# Design review: a minibinder for FliT

The target is the bacterial flagellar protein FliT.

Target sequence: MIGLLASLLDTYATIDTITETLIDALEQNRFELVDDLVDQRADLIELAGVSLKSLGDVSPEPLPNEVSDALTHLISRDQRLRALIVSAVQANDNQLAQVRGSRARLGSYQVHNPDVPELVDRRG

Starting binder sequence: HIPNSLEEQDASLSRVIRKFIKSQLNLEIFLLESQAFGETEEEKEEREAKIEELRKALAAVPD

Nothing here was measured: all structures and binding effects are computational predictions.

## Q9H, K19R, Q24H, E28K

After these binder substitutions, predicted affinity is far lower than for the starting design, which remains the reference. The originals include Q9, hydrogen-bonded to target N92, K19, salt-bridged to target D39, and Q24, hydrogen-bonded to target R82. The candidate cannot be placed reliably, so the fate of those bonds is unknown.

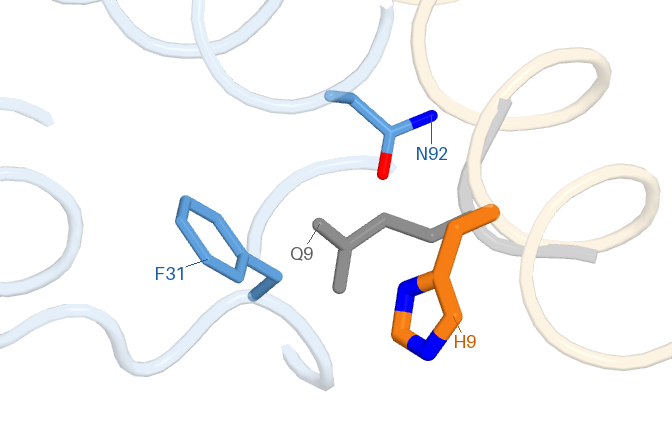
Q9H overlaid on the earlier pose near target F31 and N92, with the old side chain gray, the new one orange and target residues blue. Dashes in these pictures mark polar contacts in a single prediction; the description keeps to bonds found in a majority of the models.

## L13Y, K19V, F20L, E33D

This candidate is likely a much poorer binder than the reference. The pose shifts. L20 loses the phenylalanine's contacts with target D78, L81 and R82, Y13 leaves target A88 and V89, and V19 cannot form a salt bridge. Reshaping both hydrophobic side chains may unseat the binder's first helix.

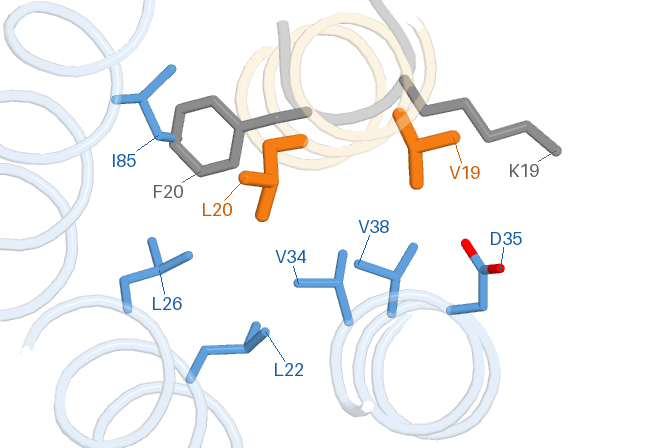
F20L and K19V near target V34, V38 and I85, with the old binder overlaid on the new pose.

## L6Y, R15E, I17L, S34P

What these substitutions do is reduce predicted binding. Y6 extends to target L96 and V99, but E15 gives up the salt bridge to target D35, bringing a negative charge to an acidic patch. P34 may also strain the binder's first helix.

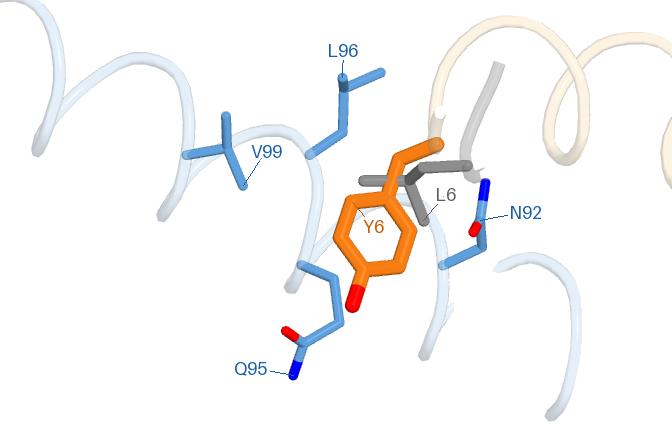
L6Y beside target N92, Q95, L96 and V99.

## L6F, L27M, F37I

This variant's affinity is estimated to be far below the reference's. In the reference, binder L27 sits against the target's hydrophobic I45, L74 and I75. Flexible methionine may fit there less well, but without a dependable pose the cause stays open.

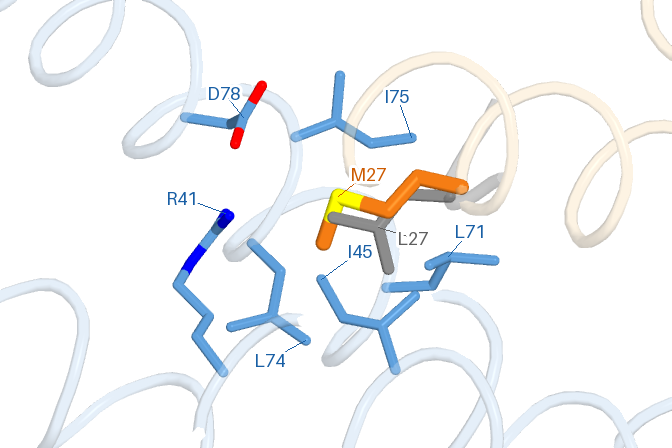
L27M near target I45, L74 and I75.

## Q9S, S12P, Q24E, F37H

I read this set as a loss for predicted binding. The shorter S9 loses contact with target F31 and N92, and P12 puts a proline inside the first helix. E24 forms a salt bridge with target R82, but nearby target D78 probably repels it.

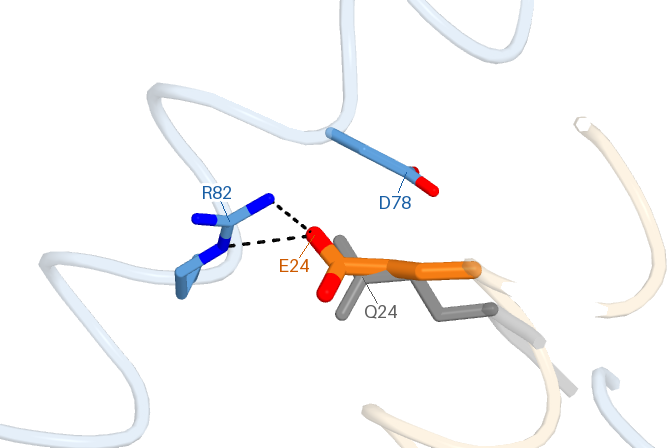
Q24E beside target D78 and R82.

## L13I, S23A, N26K

After these substitutions, modelled affinity is lower. K26 gains a salt bridge to target E46, but I13, branched closer to the backbone than leucine, loses target A88. Binder V16 also separates from target I85, suggesting a looser fit along the helix.

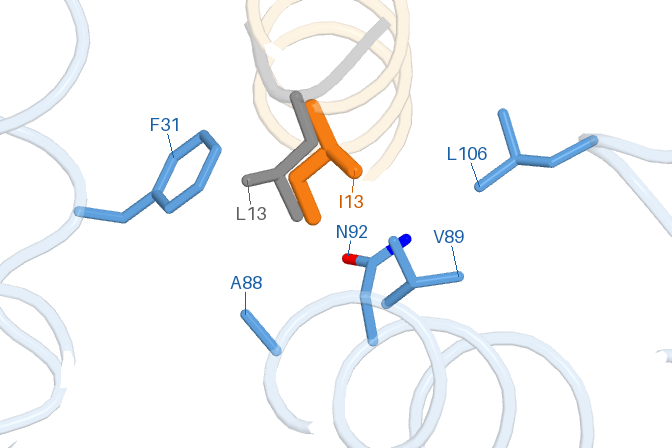
L13I near target A88, V89 and N92.

## Q24E, L31F, K50R

This candidate is likely a poorer binder than the reference. E24 again pairs with target R82 at the possible cost of approaching D78. F31 keeps target L71 and I75 but loses S68. Position 50, on the second helix, makes no lasting target contact as either residue.

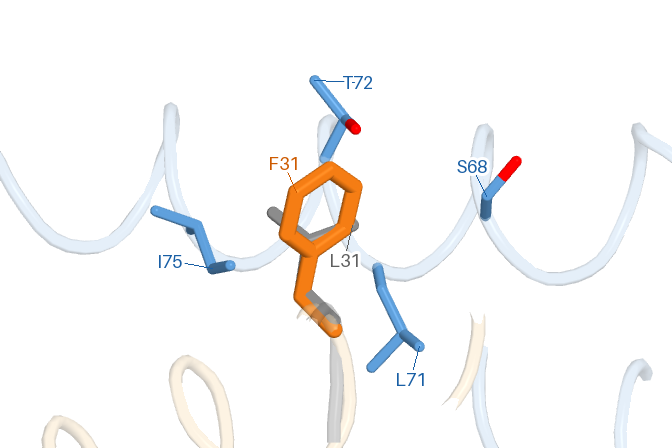
L31F near target S68, L71 and I75.

## V16P, K19R, L27V

These substitutions sharply reduce expected binding. No trustworthy pose emerges. Proline plausibly distorts the helix where V16 meets target V34, D35 and I85, while valine at 27 has less reach than leucine toward the target's hydrophobic surface.

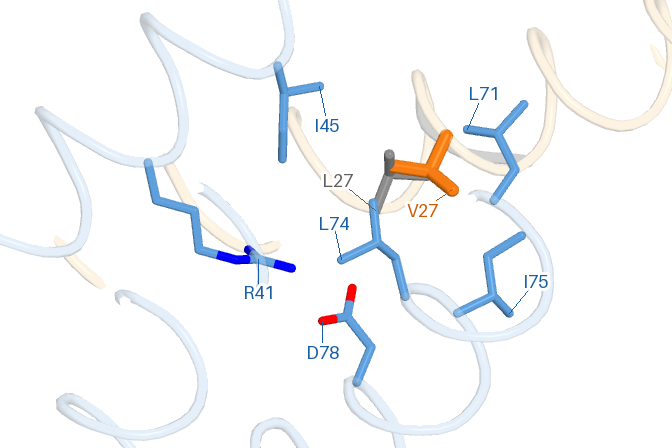
L27V overlaid on the earlier pose near target I45, L74 and I75.

## L6M, L27F, F30N, L31M

This variant's estimated affinity falls far short of the reference's. F27 keeps the leucine's partners and adds target D78, but N30 loses target I45 and G49, and M31 loses S68 and I75. Binder Q9 also releases target N92. Changing these neighboring hydrophobic residues together may disturb the whole helix's seating.

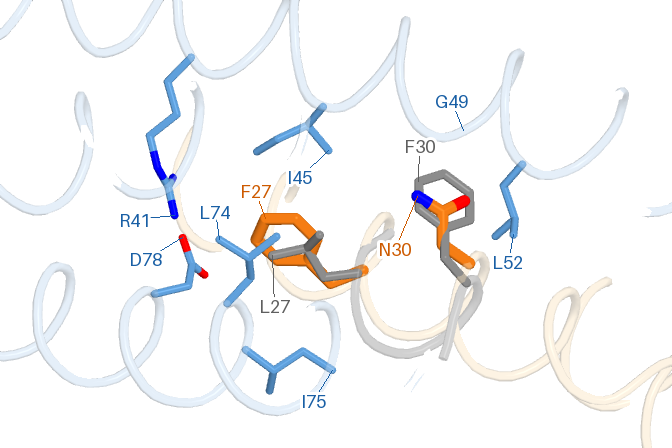
L27F and F30N near target I45, G49, L52 and I75.

## Q24L, E28K, E33Y, F37I

As I see it, this set is a non-event for predicted binding, and the reference stays. L24 trades the hydrogen bond to target R82 for contact with D78. K28 and Y33 settle against target I75 and L52, and I37 keeps P62. The R82 bond seems dispensable, or else is offset by these gains.

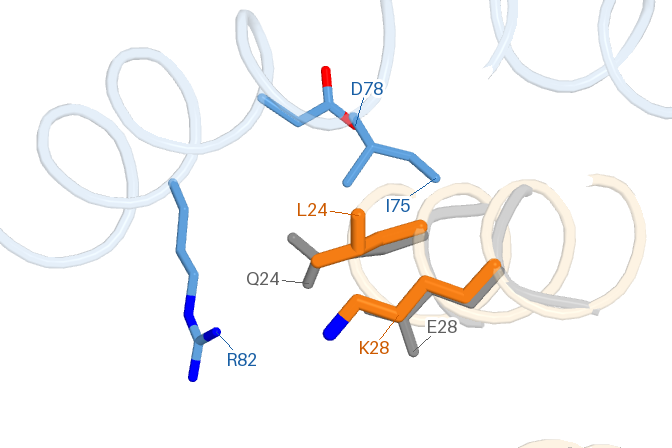
Q24L and E28K near target I75, D78 and R82.

## N26K, F30S, F37H

After these substitutions, predicted affinity is higher, and this candidate becomes the reference. Where N26 only grazed target I45, K26 forms a salt bridge with E46. H37, in the binder's loop, keeps target P62 and adds a hydrogen bond to the backbone of E61. S30 retains only target L71, so the phenylalanine's broad contact is evidently not essential. K26 and H37 each appeared in weaker candidates, so the credit belongs to the combination.

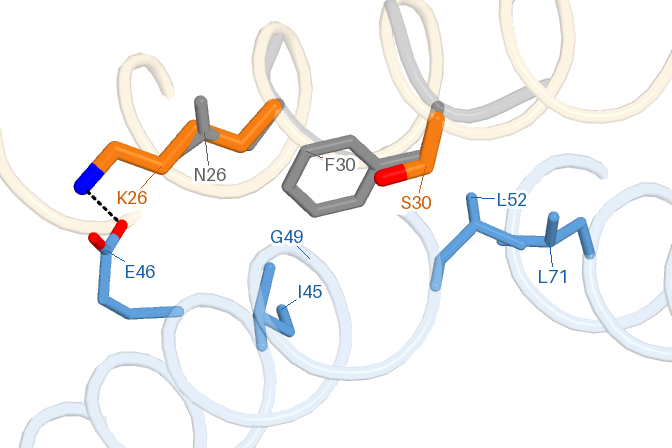
F30S and N26K near target I45, E46 and L71.

## D10V, S12A, K26M

This candidate is likely a poorer binder than the new reference. V10 removes a negative charge near target D93, which ought to help, while A12 loses a marginal contact with target D35. M26 touches target I45 and E46 but cannot form the salt bridge, a plausible cost.

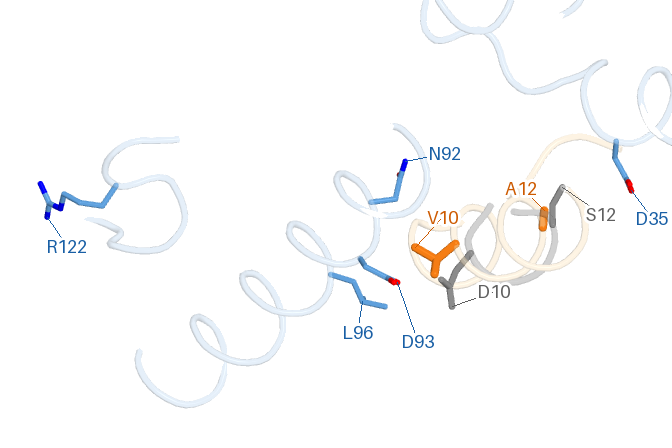
D10V and S12A near target D35, N92 and D93.

## L6I, L13R, Q24L, L27Q

The effect of these substitutions is a steep drop in predicted binding. The binder adopts a different pose: R13 has no stable partner, and Q27 hydrogen-bonds to target R41 and the backbone of V38. Making positions 13 and 27 polar probably removes the hydrophobic anchoring for the original placement.

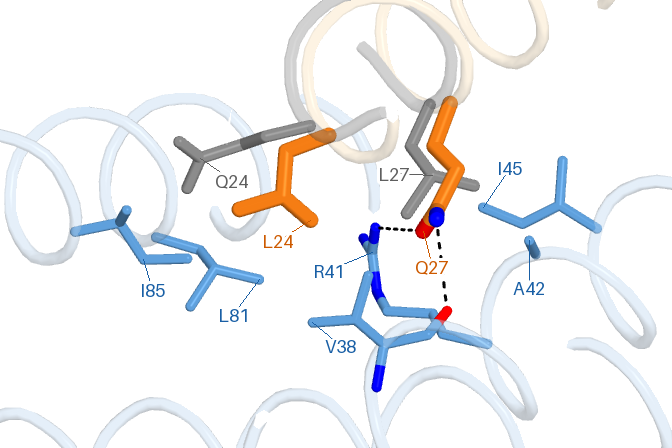
L27Q and Q24L near target V38, R41 and I85, with the old binder overlaid on the new pose.

## I2E, L6M, K19H

This variant's affinity is estimated to be lower than the reference's. E2 loses target V99 and R103, M6 leaves Q95 and L96, and H19 reduces the salt bridge with D39 to a hydrogen bond. Binder Q9 also loses its partners, suggesting that the N-terminal end loosens.

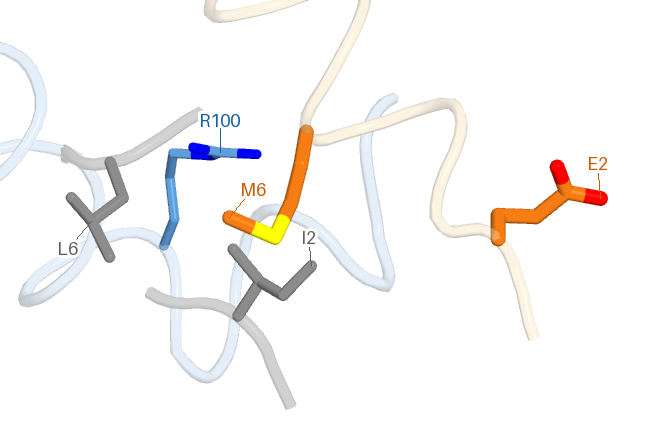
L6M and I2E near target R100, with the old binder overlaid on the new pose.

## L6G, S12A, L27D, L31F

I take this set as a heavy loss for predicted binding. The candidate has no credible placement. G6 removes the side chain that met target Q95 and L96, and D27 would press a charge against target I45, L74 and I75. Either could contribute.

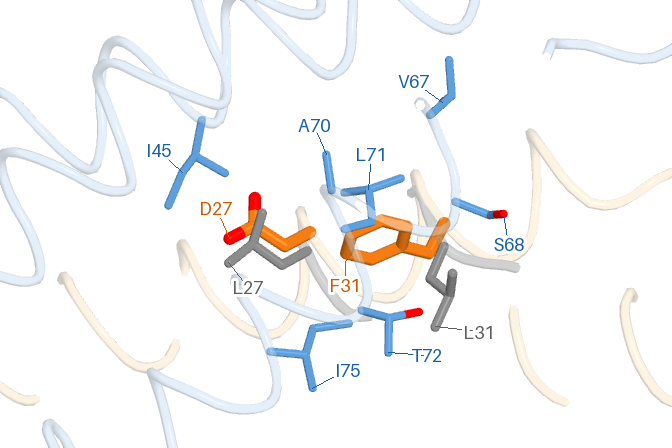
L27D and L31F overlaid on the earlier pose near target I45, L71 and I75.

## L6D, L13Y, F20Y

After these substitutions, computed affinity is lower despite new polar contacts. D6 forms a salt bridge with target R100, and Y20 hydrogen-bonds to D78. However, Y20 loses target R41, Y13 loses A88, and binder Q24 no longer bonds to target R82. The new bonds may not repay the disturbed packing.

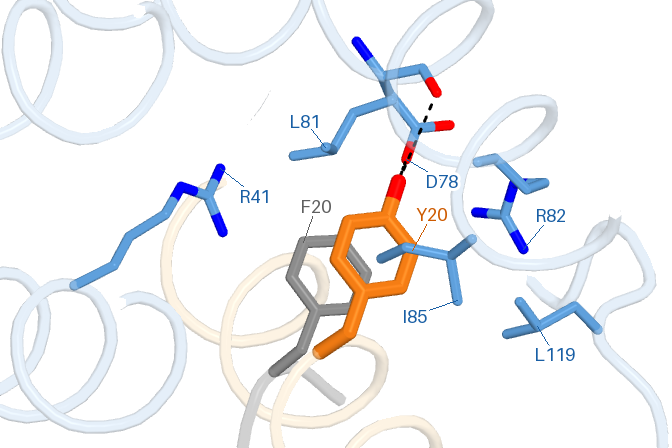
F20Y near target R41, D78, R82 and I85.

## L6V, K26G, E28R, L31V

This candidate is likely a weaker binder than the reference. The shorter valines lose target Q95 at position 6 and S68 at position 31, while R28, like the glutamate, only brushes target I75. G26 gives up the salt bridge to target E46 and probably destabilizes the helix.

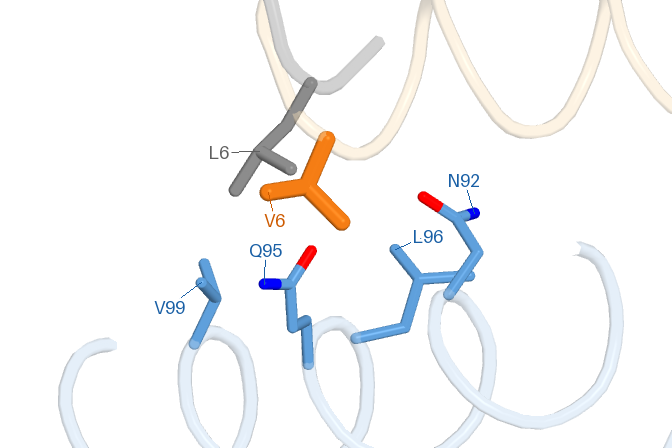
L6V near target Q95 and L96.

## L6F, E7Q, S14F, F20Y

These substitutions reduce expected binding. F6 keeps the leucine's partners and F14 finds none, while Q7 loses the salt bridge to target R100. Y20 again bonds to target D78 and leaves R41, as binder Q24 switches from target R82 to R41. The hydroxyl may be an awkward addition here, though it is never tested alone.

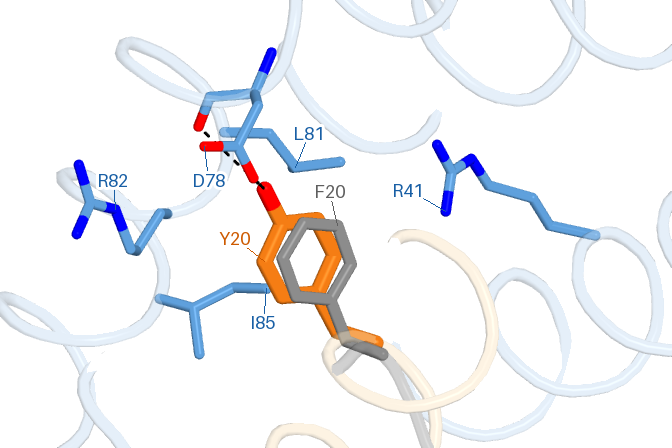
F20Y near target R41, D78 and R82.

## I17L, K19A, L31F, S34T

This variant's affinity is estimated to be higher than the reference's, and all its substitutions are kept. L17 adds target V89 to I85, F31 keeps S68, L71 and I75, and T34 firms up a faint contact with L52. Closer hydrophobic packing may outweigh the salt bridge to target D39 that A19 gives up, and alanine suits a helix. L17 and F31 also occurred in weaker candidates, so neither earns individual credit.

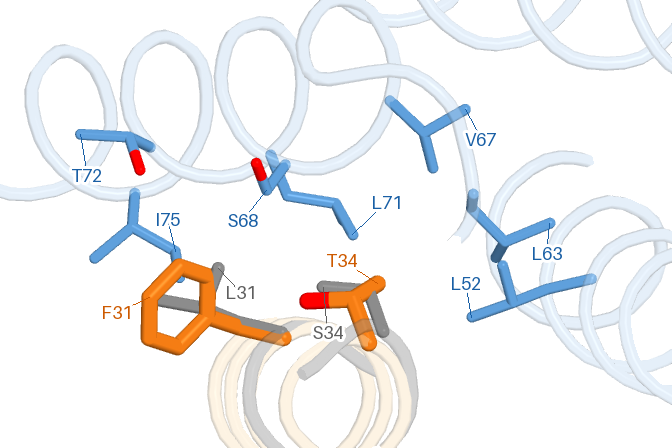
L31F and S34T near target L52, S68, L71 and I75.

## What FliT wants from a binder

The best design carries I17L, K19A, N26K, F30S, L31F, S34T and F37H. It has a confidently modelled interface and is predicted to bind better than the start.

Final binder sequence: HIPNSLEEQDASLSRVLRAFIKSQLKLEISFLETQAHGETEEEKEEREAKIEELRKALAAVPD

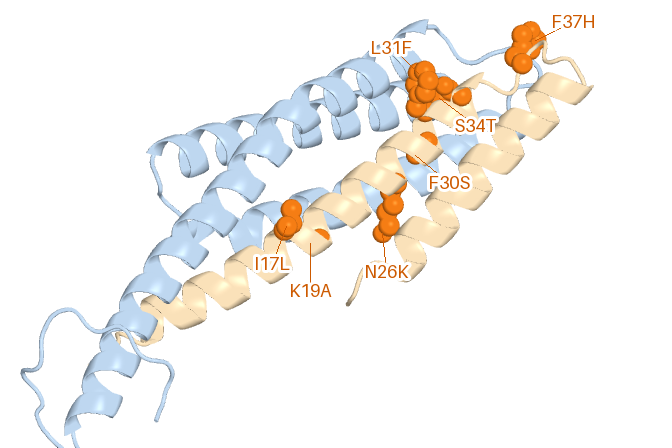
The final complex, with the target pale blue, the binder pale orange and the substituted side chains as orange spheres.

The predictions favor one long helix with a hydrophobic face. Binder L6 meets target Q95, L96 and V99; L13 meets A88 and V89; V16 and L17 meet I85; F20 meets L81, R82 and I85; L27 meets I45 and L74; and F31 meets L71 and I75. Every candidate that replaces L6, L13, F20 or L27 fares worse, by a wide margin for L27, although always alongside other substitutions.

Around this face, the favored design uses complementary polar side chains: binder E7 for target R100 and R103, Q9 for N92, R15 for D35 and D39, and K26 for E46. Positions 19 and 30 can be small in the right company.

The predictions argue against prolines in the helix, polar residues at 13 or 27, tyrosine at 20, and acids facing target D35 or D78. An added hydrogen bond or salt bridge alone is no sign of better predicted binding.